# Nanobody replacements against an Mrr domain protein

A loop glycine, its backbone unshielded by any side chain, anchors tyrosines of the starting nanobody at this site. The target is a restriction endonuclease type IV Mrr domain-containing protein from a Marinimicrobia bacterium, possibly just one domain of it. All structures and binding outcomes here are computed, and none has been checked by experiment.

Target sequence: MINRLIKIDPRKIGLSPRSEILSNAKLQYYIVKDRKSRIIMKDGHQILHQANIIRRRIPGVVITLATSAPVCRKTEAFLGKNGINILSLADLLA

Starting nanobody: QVQLQESGGGLVQAGGSLRLSCAASAALSSLIFVGWYRQAPGKERAAAAAAYGELYTNAADSVKGRFTISRDNAKNTVYLQMNSLKPEDTAVYYCAAVRFGEPGPFYWGQGTQVTVSS

Folding the sequences together gives this model.
């Protein structure tokens, strides 16, 4: 299976131009948060909002948070309950 | 490895209903995504309905209001309830899943045929 990632223009999928989105151009989309500050519940709600915009356009798409930041345990659980996978950015790009 | 086995397909008259089942070899709590996809003759496989974690589901526009995806965690089984079936719903239906923490191979079932006669 080819795991090549491409950069997606977020405006084409209804997201803010500030969003950083990678995809395998099929059913795997990654919301990228490359930062040092911890991902907290405010971020979790923002990430879920972005994921739902993508899901409306691409039914059956799997959304993953790819981040270099630690994720607080409450936010990790929130994202998981909402079907958002979590990977370290380093593992994704390795 | 997650193995998925679909069942419940068959022949049904237009306007009828079917319930598909997808038995998973892993606890559903270990799956962050489960979905039903279908492939009609001469067409590409397309999503029908999907469940994202415990809290969110959606369906393709062509089946909204008619198809409902659900889970039974105790039985490790995902269902697709299909109501008001149309001949256009004729397809092989596939269950698919993604395991939490994995970068992304979908696990796929073998498929079950649904045929809707007019």
């Amino acid at each position: 299976m080819i795991n090549r990632l491409i950069k997606i223009d977020p405006r084409k999928i209804g997201l803010s131009p500030r969003s950083e989105i990678l995809s395998n151009a099929k059913l795997q989309y990654y919301i990228v948060k490359d930062r040092k500050s911890r991902i907290i519940m405010k971020d979790g709600h923002q990430i879920l909002h972005q994921a739902n915009i993508i899901r409306r356009r691409i039914p059956g798409v799997v959304i993953t948070l790819a981040t270099s930041a630690p994720v607080c345990r409450k936010t990790e659980a929130f994202l998981g309950k909402n079907g958002i996978n979590i990977l370290s950015l380093a593992d994704l790009l390795a | 490895q997650v193995q998925l086995q679909e069942s419940g397909g068959g022949l049904v008259q237009a306007g009828g209903s079917l319930r598909l089942s997808c038995a998973a070899s892993a606890a559903l709590s270990s799956l962050i995504f489960v979905g039903w996809y279908r492939q009609a003759p001469g067409k590409e496989r397309a999503a029908a309905a999907a469940a994202y974690g415990e809290l969110y589901t959606n369906a393709a526009d062509s089946v909204k209001g008619r198809f409902t995806i659900s889970r039974d965690n105790a039985k490790n089984t995902v269902y697709l309830q299909m109501n008001s079936l149309k001949p256009e719903d004729t397809a092989v239906y596939y269950c698919a899943a993604v395991r939490f923490g994995e970068p992304g191979p979908f696990y796929w079932g073998q498929g079950t045929q649904v045929t809707v006669s007019s």

Numbering runs sequentially along each chain, without an antibody scheme. Each round alters the reference, the best design so far, and only a predicted improvement is carried forward.

## Gly104→Ser

Gly104→Ser is expected to leave binding about as it is. In the nanobody's CDR3, the glycine backbone hydrogen-bonds to target Gln28, whereas serine only grazes target Met1 and Gln28. That bond appears dispensable.

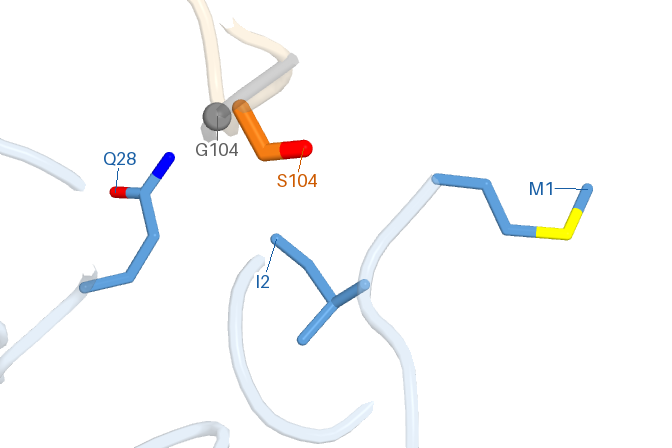
Gly104→Ser near target Met1, Ile2 and Gln28, with the old side chain gray, the new one orange and target residues blue. Only one of the repeated predictions is pictured each time, with dashes for its possible hydrogen bonds; the text goes by what most predictions agree on, which may be fewer bonds.

## Phe106→Ser

The model here carries Phe106→Ser, which appears to leave binding largely unaffected. The CDR3 ring rests against target Leu27, Gln28 and Val62, and serine keeps no lasting contact. Nanobody Phe100 meanwhile settles onto target Glu76, Gly80 and Ile86, perhaps offsetting the loss.

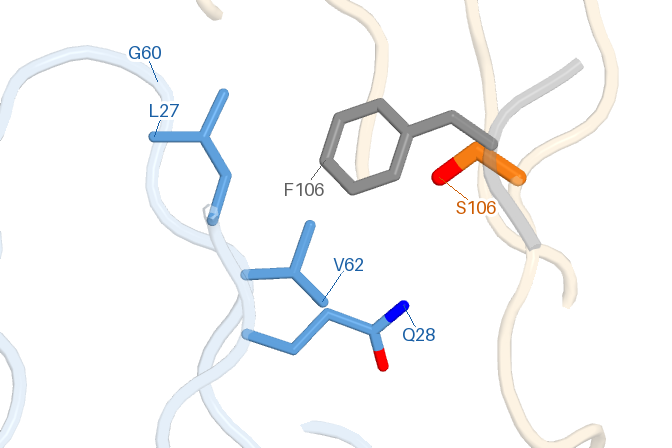
Phe106→Ser beside target Leu27, Gln28 and Val62.

## Ile32→Pro and Leu55→Ser

At a glance, Ile32→Pro with Leu55→Ser seems binding-neutral in the prediction. In CDR1, proline keeps isoleucine's packing on target Gly83 and Asn85 but loses Ile84. In CDR2, serine gives up leucine's packing and backbone hydrogen bond with target Lys81. New contacts from nanobody Glu54 to that lysine, and from nanobody Tyr52 to target Val61, may compensate.

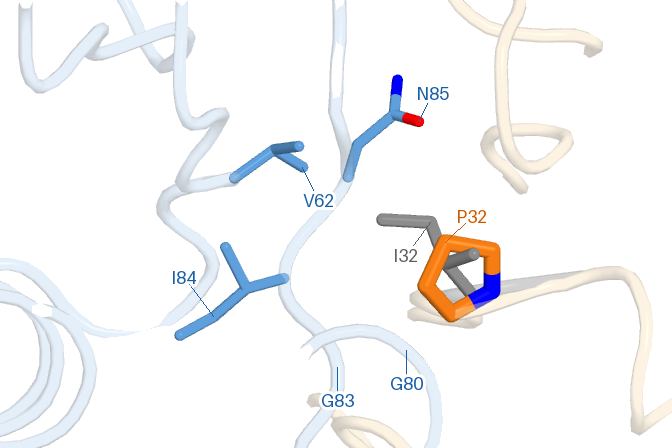
Ile32→Pro beside target Gly83, Ile84 and Asn85.

## Asn58→Phe

Asn58→Phe is predicted to make little difference to binding. The CDR2 asparagine hydrogen-bonds to the backbone of target Arg55, while phenylalanine lies against target Pro59 instead. Aromatic rings pair well with proline, so the trade may be roughly even.

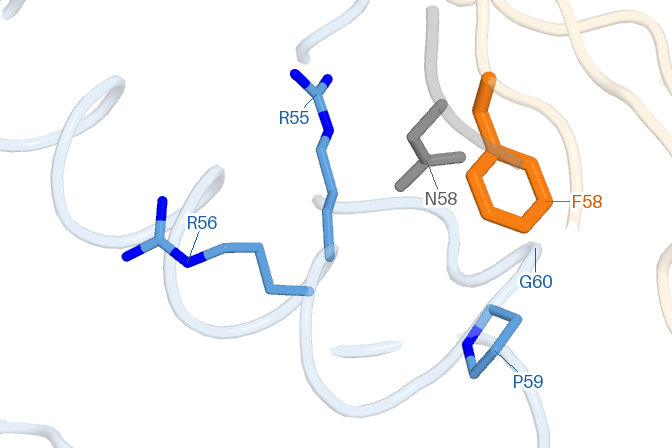
Asn58→Phe near target Arg55 and Pro59.

## Leu55→Phe and Gly104→Ser

Modeled together, Leu55→Phe and Gly104→Ser appear to enhance binding, and this design becomes the reference. Phenylalanine still packs against target Lys81, though without leucine's backbone bond, and serine only brushes target Gln28. Nanobody Glu54 gains packing on target Lys81, and nanobody Phe100 on target Glu76 and Gly80.

Gly104→Ser alone changed little, which points to the phenylalanine or to the combination. A broad ring plausibly suits the nonpolar stem of a lysine.

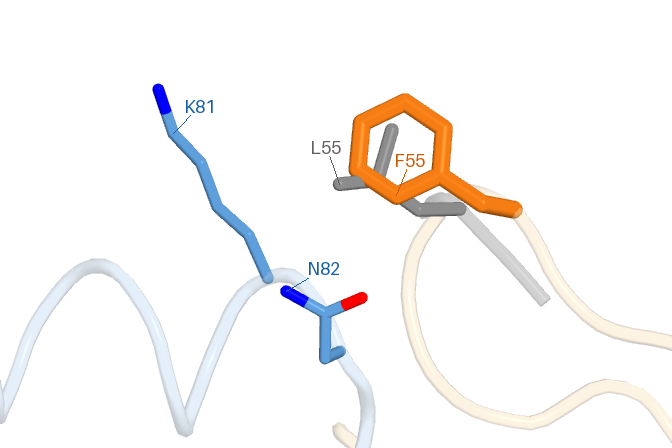
Leu55→Phe beside target Lys81 and Asn82.

## Asn58→Gln and Phe100→Tyr

The pair Asn58→Gln and Phe100→Tyr looks neutral for predicted binding. Glutamine retains the hydrogen bond to target Arg55 and the contact with target Pro59, and also packs against the arginine. In CDR3, Phe100 covers target Glu76, Gly80, Asn85 and Ile86, while tyrosine keeps only Gly80 and adds a hydrogen bond to its backbone. Both replacements preserve the general chemistry, which may explain the tolerance.

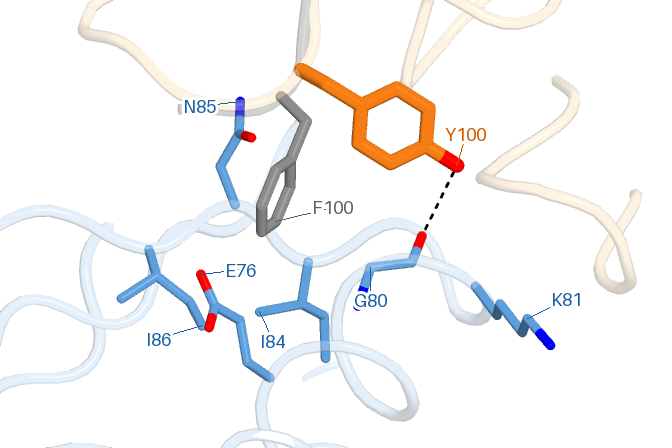
Phe100→Tyr near target Glu76, Gly80, Asn85 and Ile86.

## Ile32→Asn and Ala59→Trp

Ile32→Asn with Ala59→Trp is expected to weaken binding sharply. Asparagine keeps target Gly83 and hydrogen-bonds to target Asn85, but loses isoleucine's packing on Gly80 and Asn85. Tryptophan in CDR2, like alanine, hardly reaches target Pro59. Nanobody Phe100 also loses much of its packing. Either a polar group at nanobody position 32 or the bulk of tryptophan could be responsible.

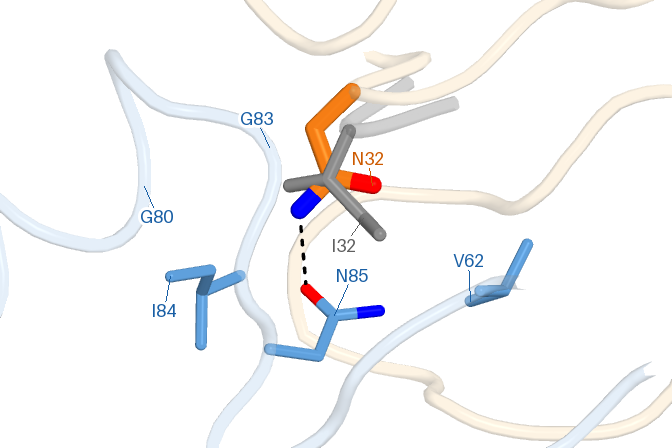
Ile32→Asn beside target Gly80, Gly83 and Asn85.

## Ile32→Leu and Tyr52→Leu

With Ile32→Leu and Tyr52→Leu, modeled binding appears severely impaired, and the nanobody cannot be placed reliably on the target. In the reference, Ile32 sits on target Gly80, Gly83 and Asn85, while Tyr52 in CDR2 leans on target Arg55 and hydrogen-bonds to the backbone of target Gly60. Leucine has neither the ring nor the hydroxyl for the latter role, although this round cannot separate the replacements.

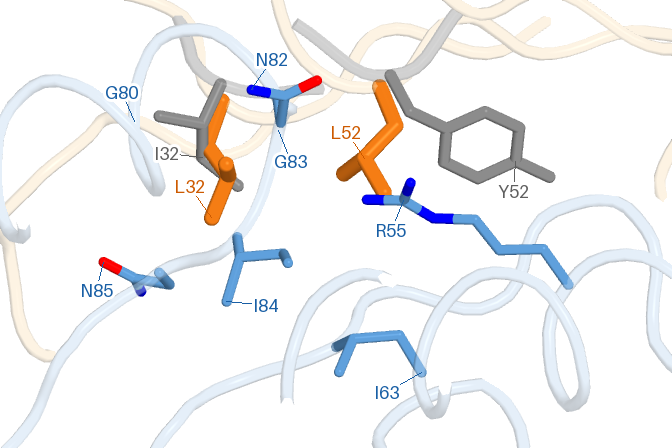
Tyr52→Leu and Ile32→Leu laid onto the reference pose, near target Arg55, Gly80, Gly83 and Asn85.

## Phe100→Ser

Phe100→Ser seems to hurt predicted binding. The ring's packing on target Glu76, Gly80, Asn85 and Ile86 shrinks to a faint touch on Asn85. Since tyrosine was tolerated in an earlier pair, a large side chain covering target Gly80 is probably what helps.

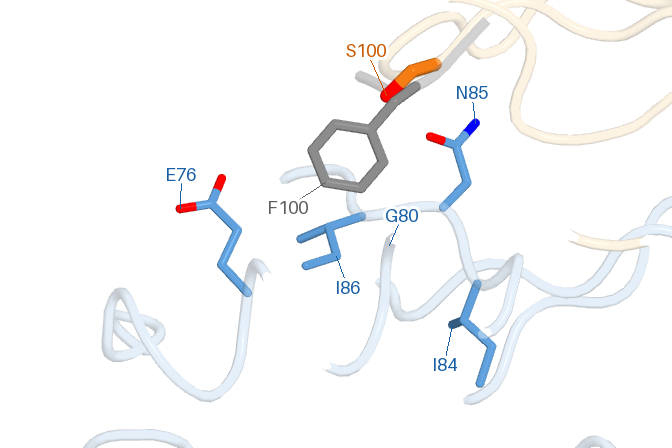
Phe100→Ser near target Glu76, Gly80, Asn85 and Ile86.

## Phe33→Pro and Pro103→Tyr

Phe33→Pro with Pro103→Tyr is expected to weaken binding greatly. In CDR1, proline keeps phenylalanine's contact with target Val62 but loses Gly60. In CDR3, tyrosine meets target Leu87 just as proline did. Nanobody Ile32 loses packing, and nanobody Glu54 loses its backbone bond to target Lys81. Adding one proline and removing another could reshape either loop, so the cause stays open.

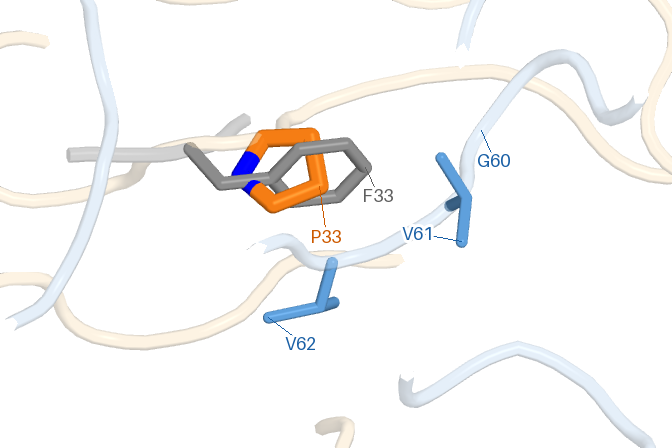
Phe33→Pro beside target Gly60, Val61 and Val62.

## Tyr52→Lys

Tyr52→Lys appears to impair modeled binding heavily, leaving no dependable bound arrangement. This time the tyrosine is replaced alone. Lysine lacks the flat ring that lay against target Arg55 and the hydroxyl suited to the backbone of target Gly60, and it would bring a positive charge near the arginine. Both tyrosine replacements fit a need for that ring and hydroxyl.

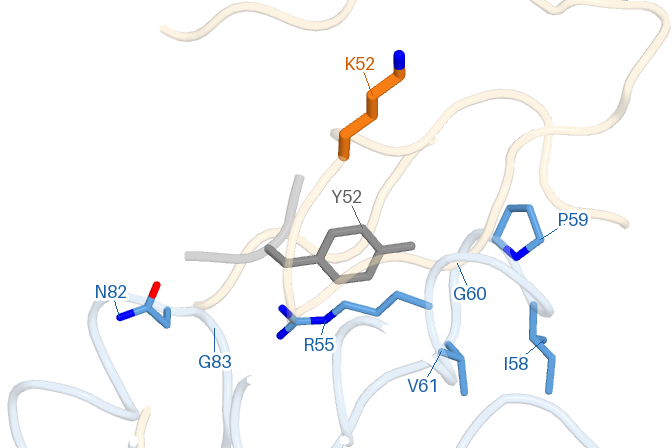
Tyr52→Lys laid onto the reference pose, near target Arg55, Pro59 and Gly60.

## Asn58→Asp

Asn58→Asp looks very harmful to predicted binding. Aspartate holds neither the hydrogen bond to target Arg55 nor the packing on target Pro59, and nanobody Phe100 loses some contacts too. Phenylalanine also lacked that bond and was tolerated, so its loss is an incomplete explanation. A carboxylate may sit poorly against a backbone carbonyl and a proline, despite the arginines nearby.

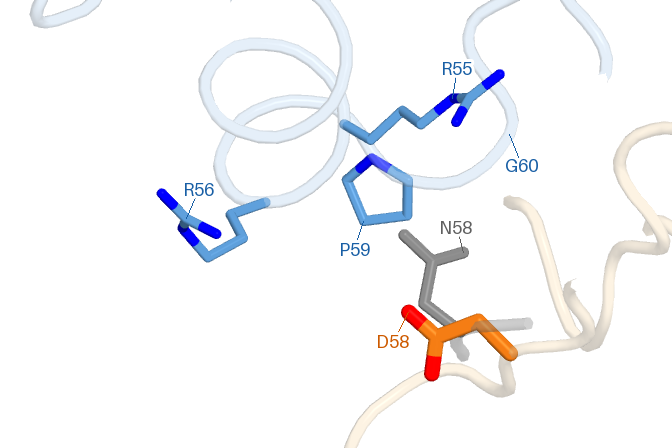
Asn58→Asp near target Arg55, Arg56 and Pro59.

## Gly53→Ser

Gly53→Ser is expected to weaken binding considerably. The CDR2 glycine skims the target from Gly80 to Gly83, and serine skims only Lys81 and Asn82. Its nanobody neighbors Glu54 and Phe55 both lose hold of target Lys81. Glycine probably permits a close approach or a backbone turn that even a small side chain disturbs.

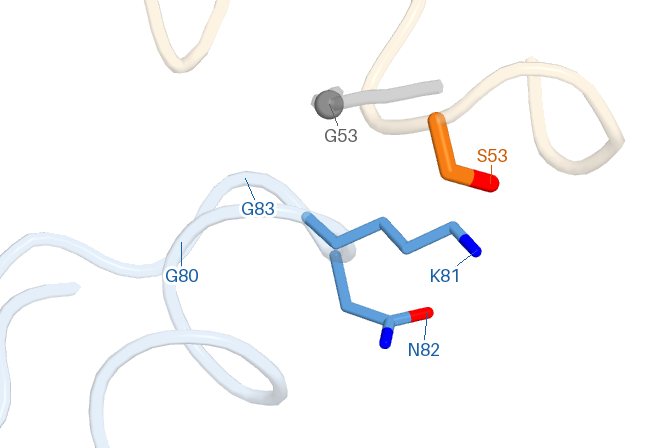
Gly53→Ser beside target Gly80, Lys81, Asn82 and Gly83.

## Phe33→Tyr and Pro103→Leu

In the model, Phe33→Tyr and Pro103→Leu together appear to impair binding strongly. Tyrosine keeps the packing on target Gly60 and Val62 and adds a hydrogen bond to the Gly60 backbone. Leucine keeps target Leu87 and also reaches Leu92, while nanobody Ile32 loses target Gly80. These mostly richer contacts do not explain the drop. Both rounds that alter this pair remove Pro103, so loop rigidity may matter, but neither isolates it.

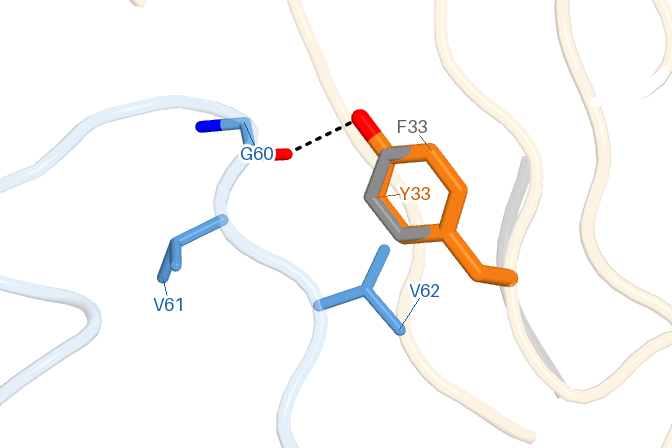
Phe33→Tyr beside target Gly60, Val61 and Val62.

## Pro105→Arg

Pro105→Arg seems to help predicted binding, and the design becomes the reference. Neither side chain at this CDR3 position stays in contact with the target. However, nanobody Arg99 gains a backbone hydrogen bond to target Asn85, Pro103 packs against that same asparagine, and framework Tyr37 packs on target Gly60. Nanobody Phe100 gives up target Glu76, Asn85 and Ile86. The benefit is probably indirect, with the loop settling differently once the proline is gone.

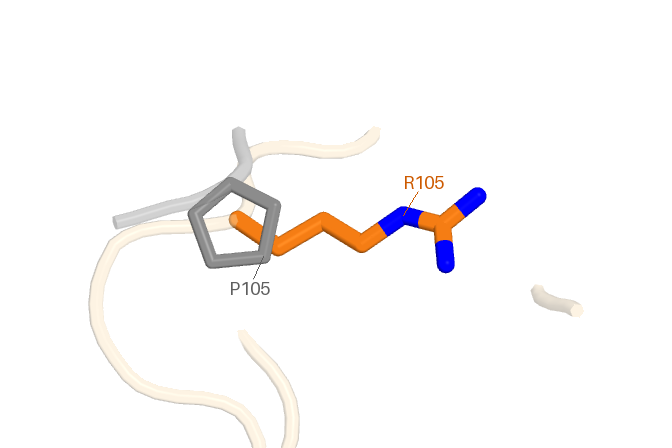
Close-up of Pro105→Arg, with no target residue near enough to be drawn.

## Arg99→Met

Arg99→Met is expected to leave binding roughly unchanged. Both residues hydrogen-bond to target Asn85 through the CDR3 backbone, so the side chain and its charge appear to matter little.

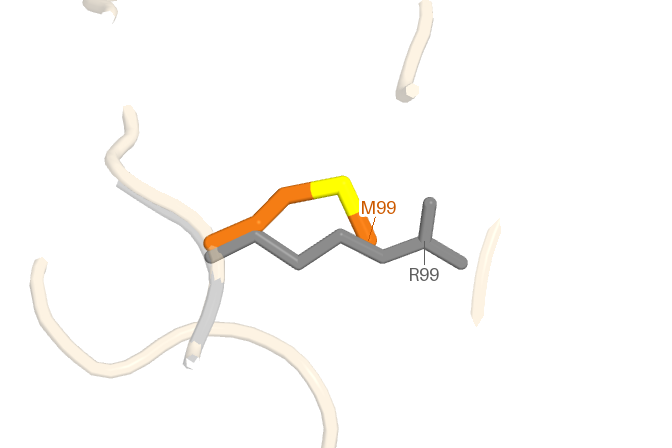
Close-up of Arg99→Met, with no target residue near enough to be drawn.

## The final design

The best design carries Leu55→Phe, Gly104→Ser and Pro105→Arg. It is predicted to bind far better than the starting nanobody, with a confidently modeled interface. In this complex, nanobody Ser104 hydrogen-bonds to target Gln28 and Tyr30, while nanobody Phe55 shows no steady contact.

Final nanobody: QVQLQESGGGLVQAGGSLRLSCAASAALSSLIFVGWYRQAPGKERAAAAAAYGEFYTNAADSVKGRFTISRDNAKNTVYLQMNSLKPEDTAVYYCAAVRFGEPSRFYWGQGTQVTVSS

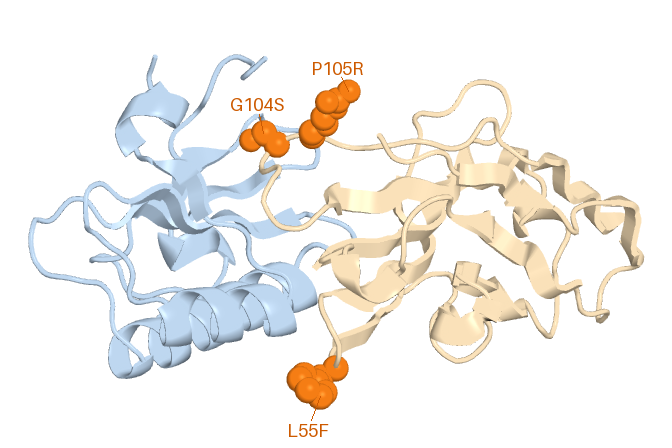
The whole final complex, with the target pale blue, the nanobody pale orange and side chains that differ from the start as orange spheres.

## What the target wants

The predictions favor a nanobody with tyrosine at 52 to engage target Arg55 and Gly60, glycine at 53 beside target Lys81, and an aromatic ring at 100 over target Gly80. Position 58 accepts an amide or phenylalanine near target Pro59. CDR3 meets target Asn85 largely through its backbone, and does better with arginine than proline at 105. Phenylalanine at 55 with serine at 104 is also favored.

On the nanobody, Ile32, Phe33 and Pro103 are safest kept, although they were only changed in pairs and proline was tolerated at 32. Positions 99 and 106 look more forgiving. The predictions argue against replacing Tyr52, adding a side chain at 53, placing a negative charge at 58 or shrinking residue 100 to serine.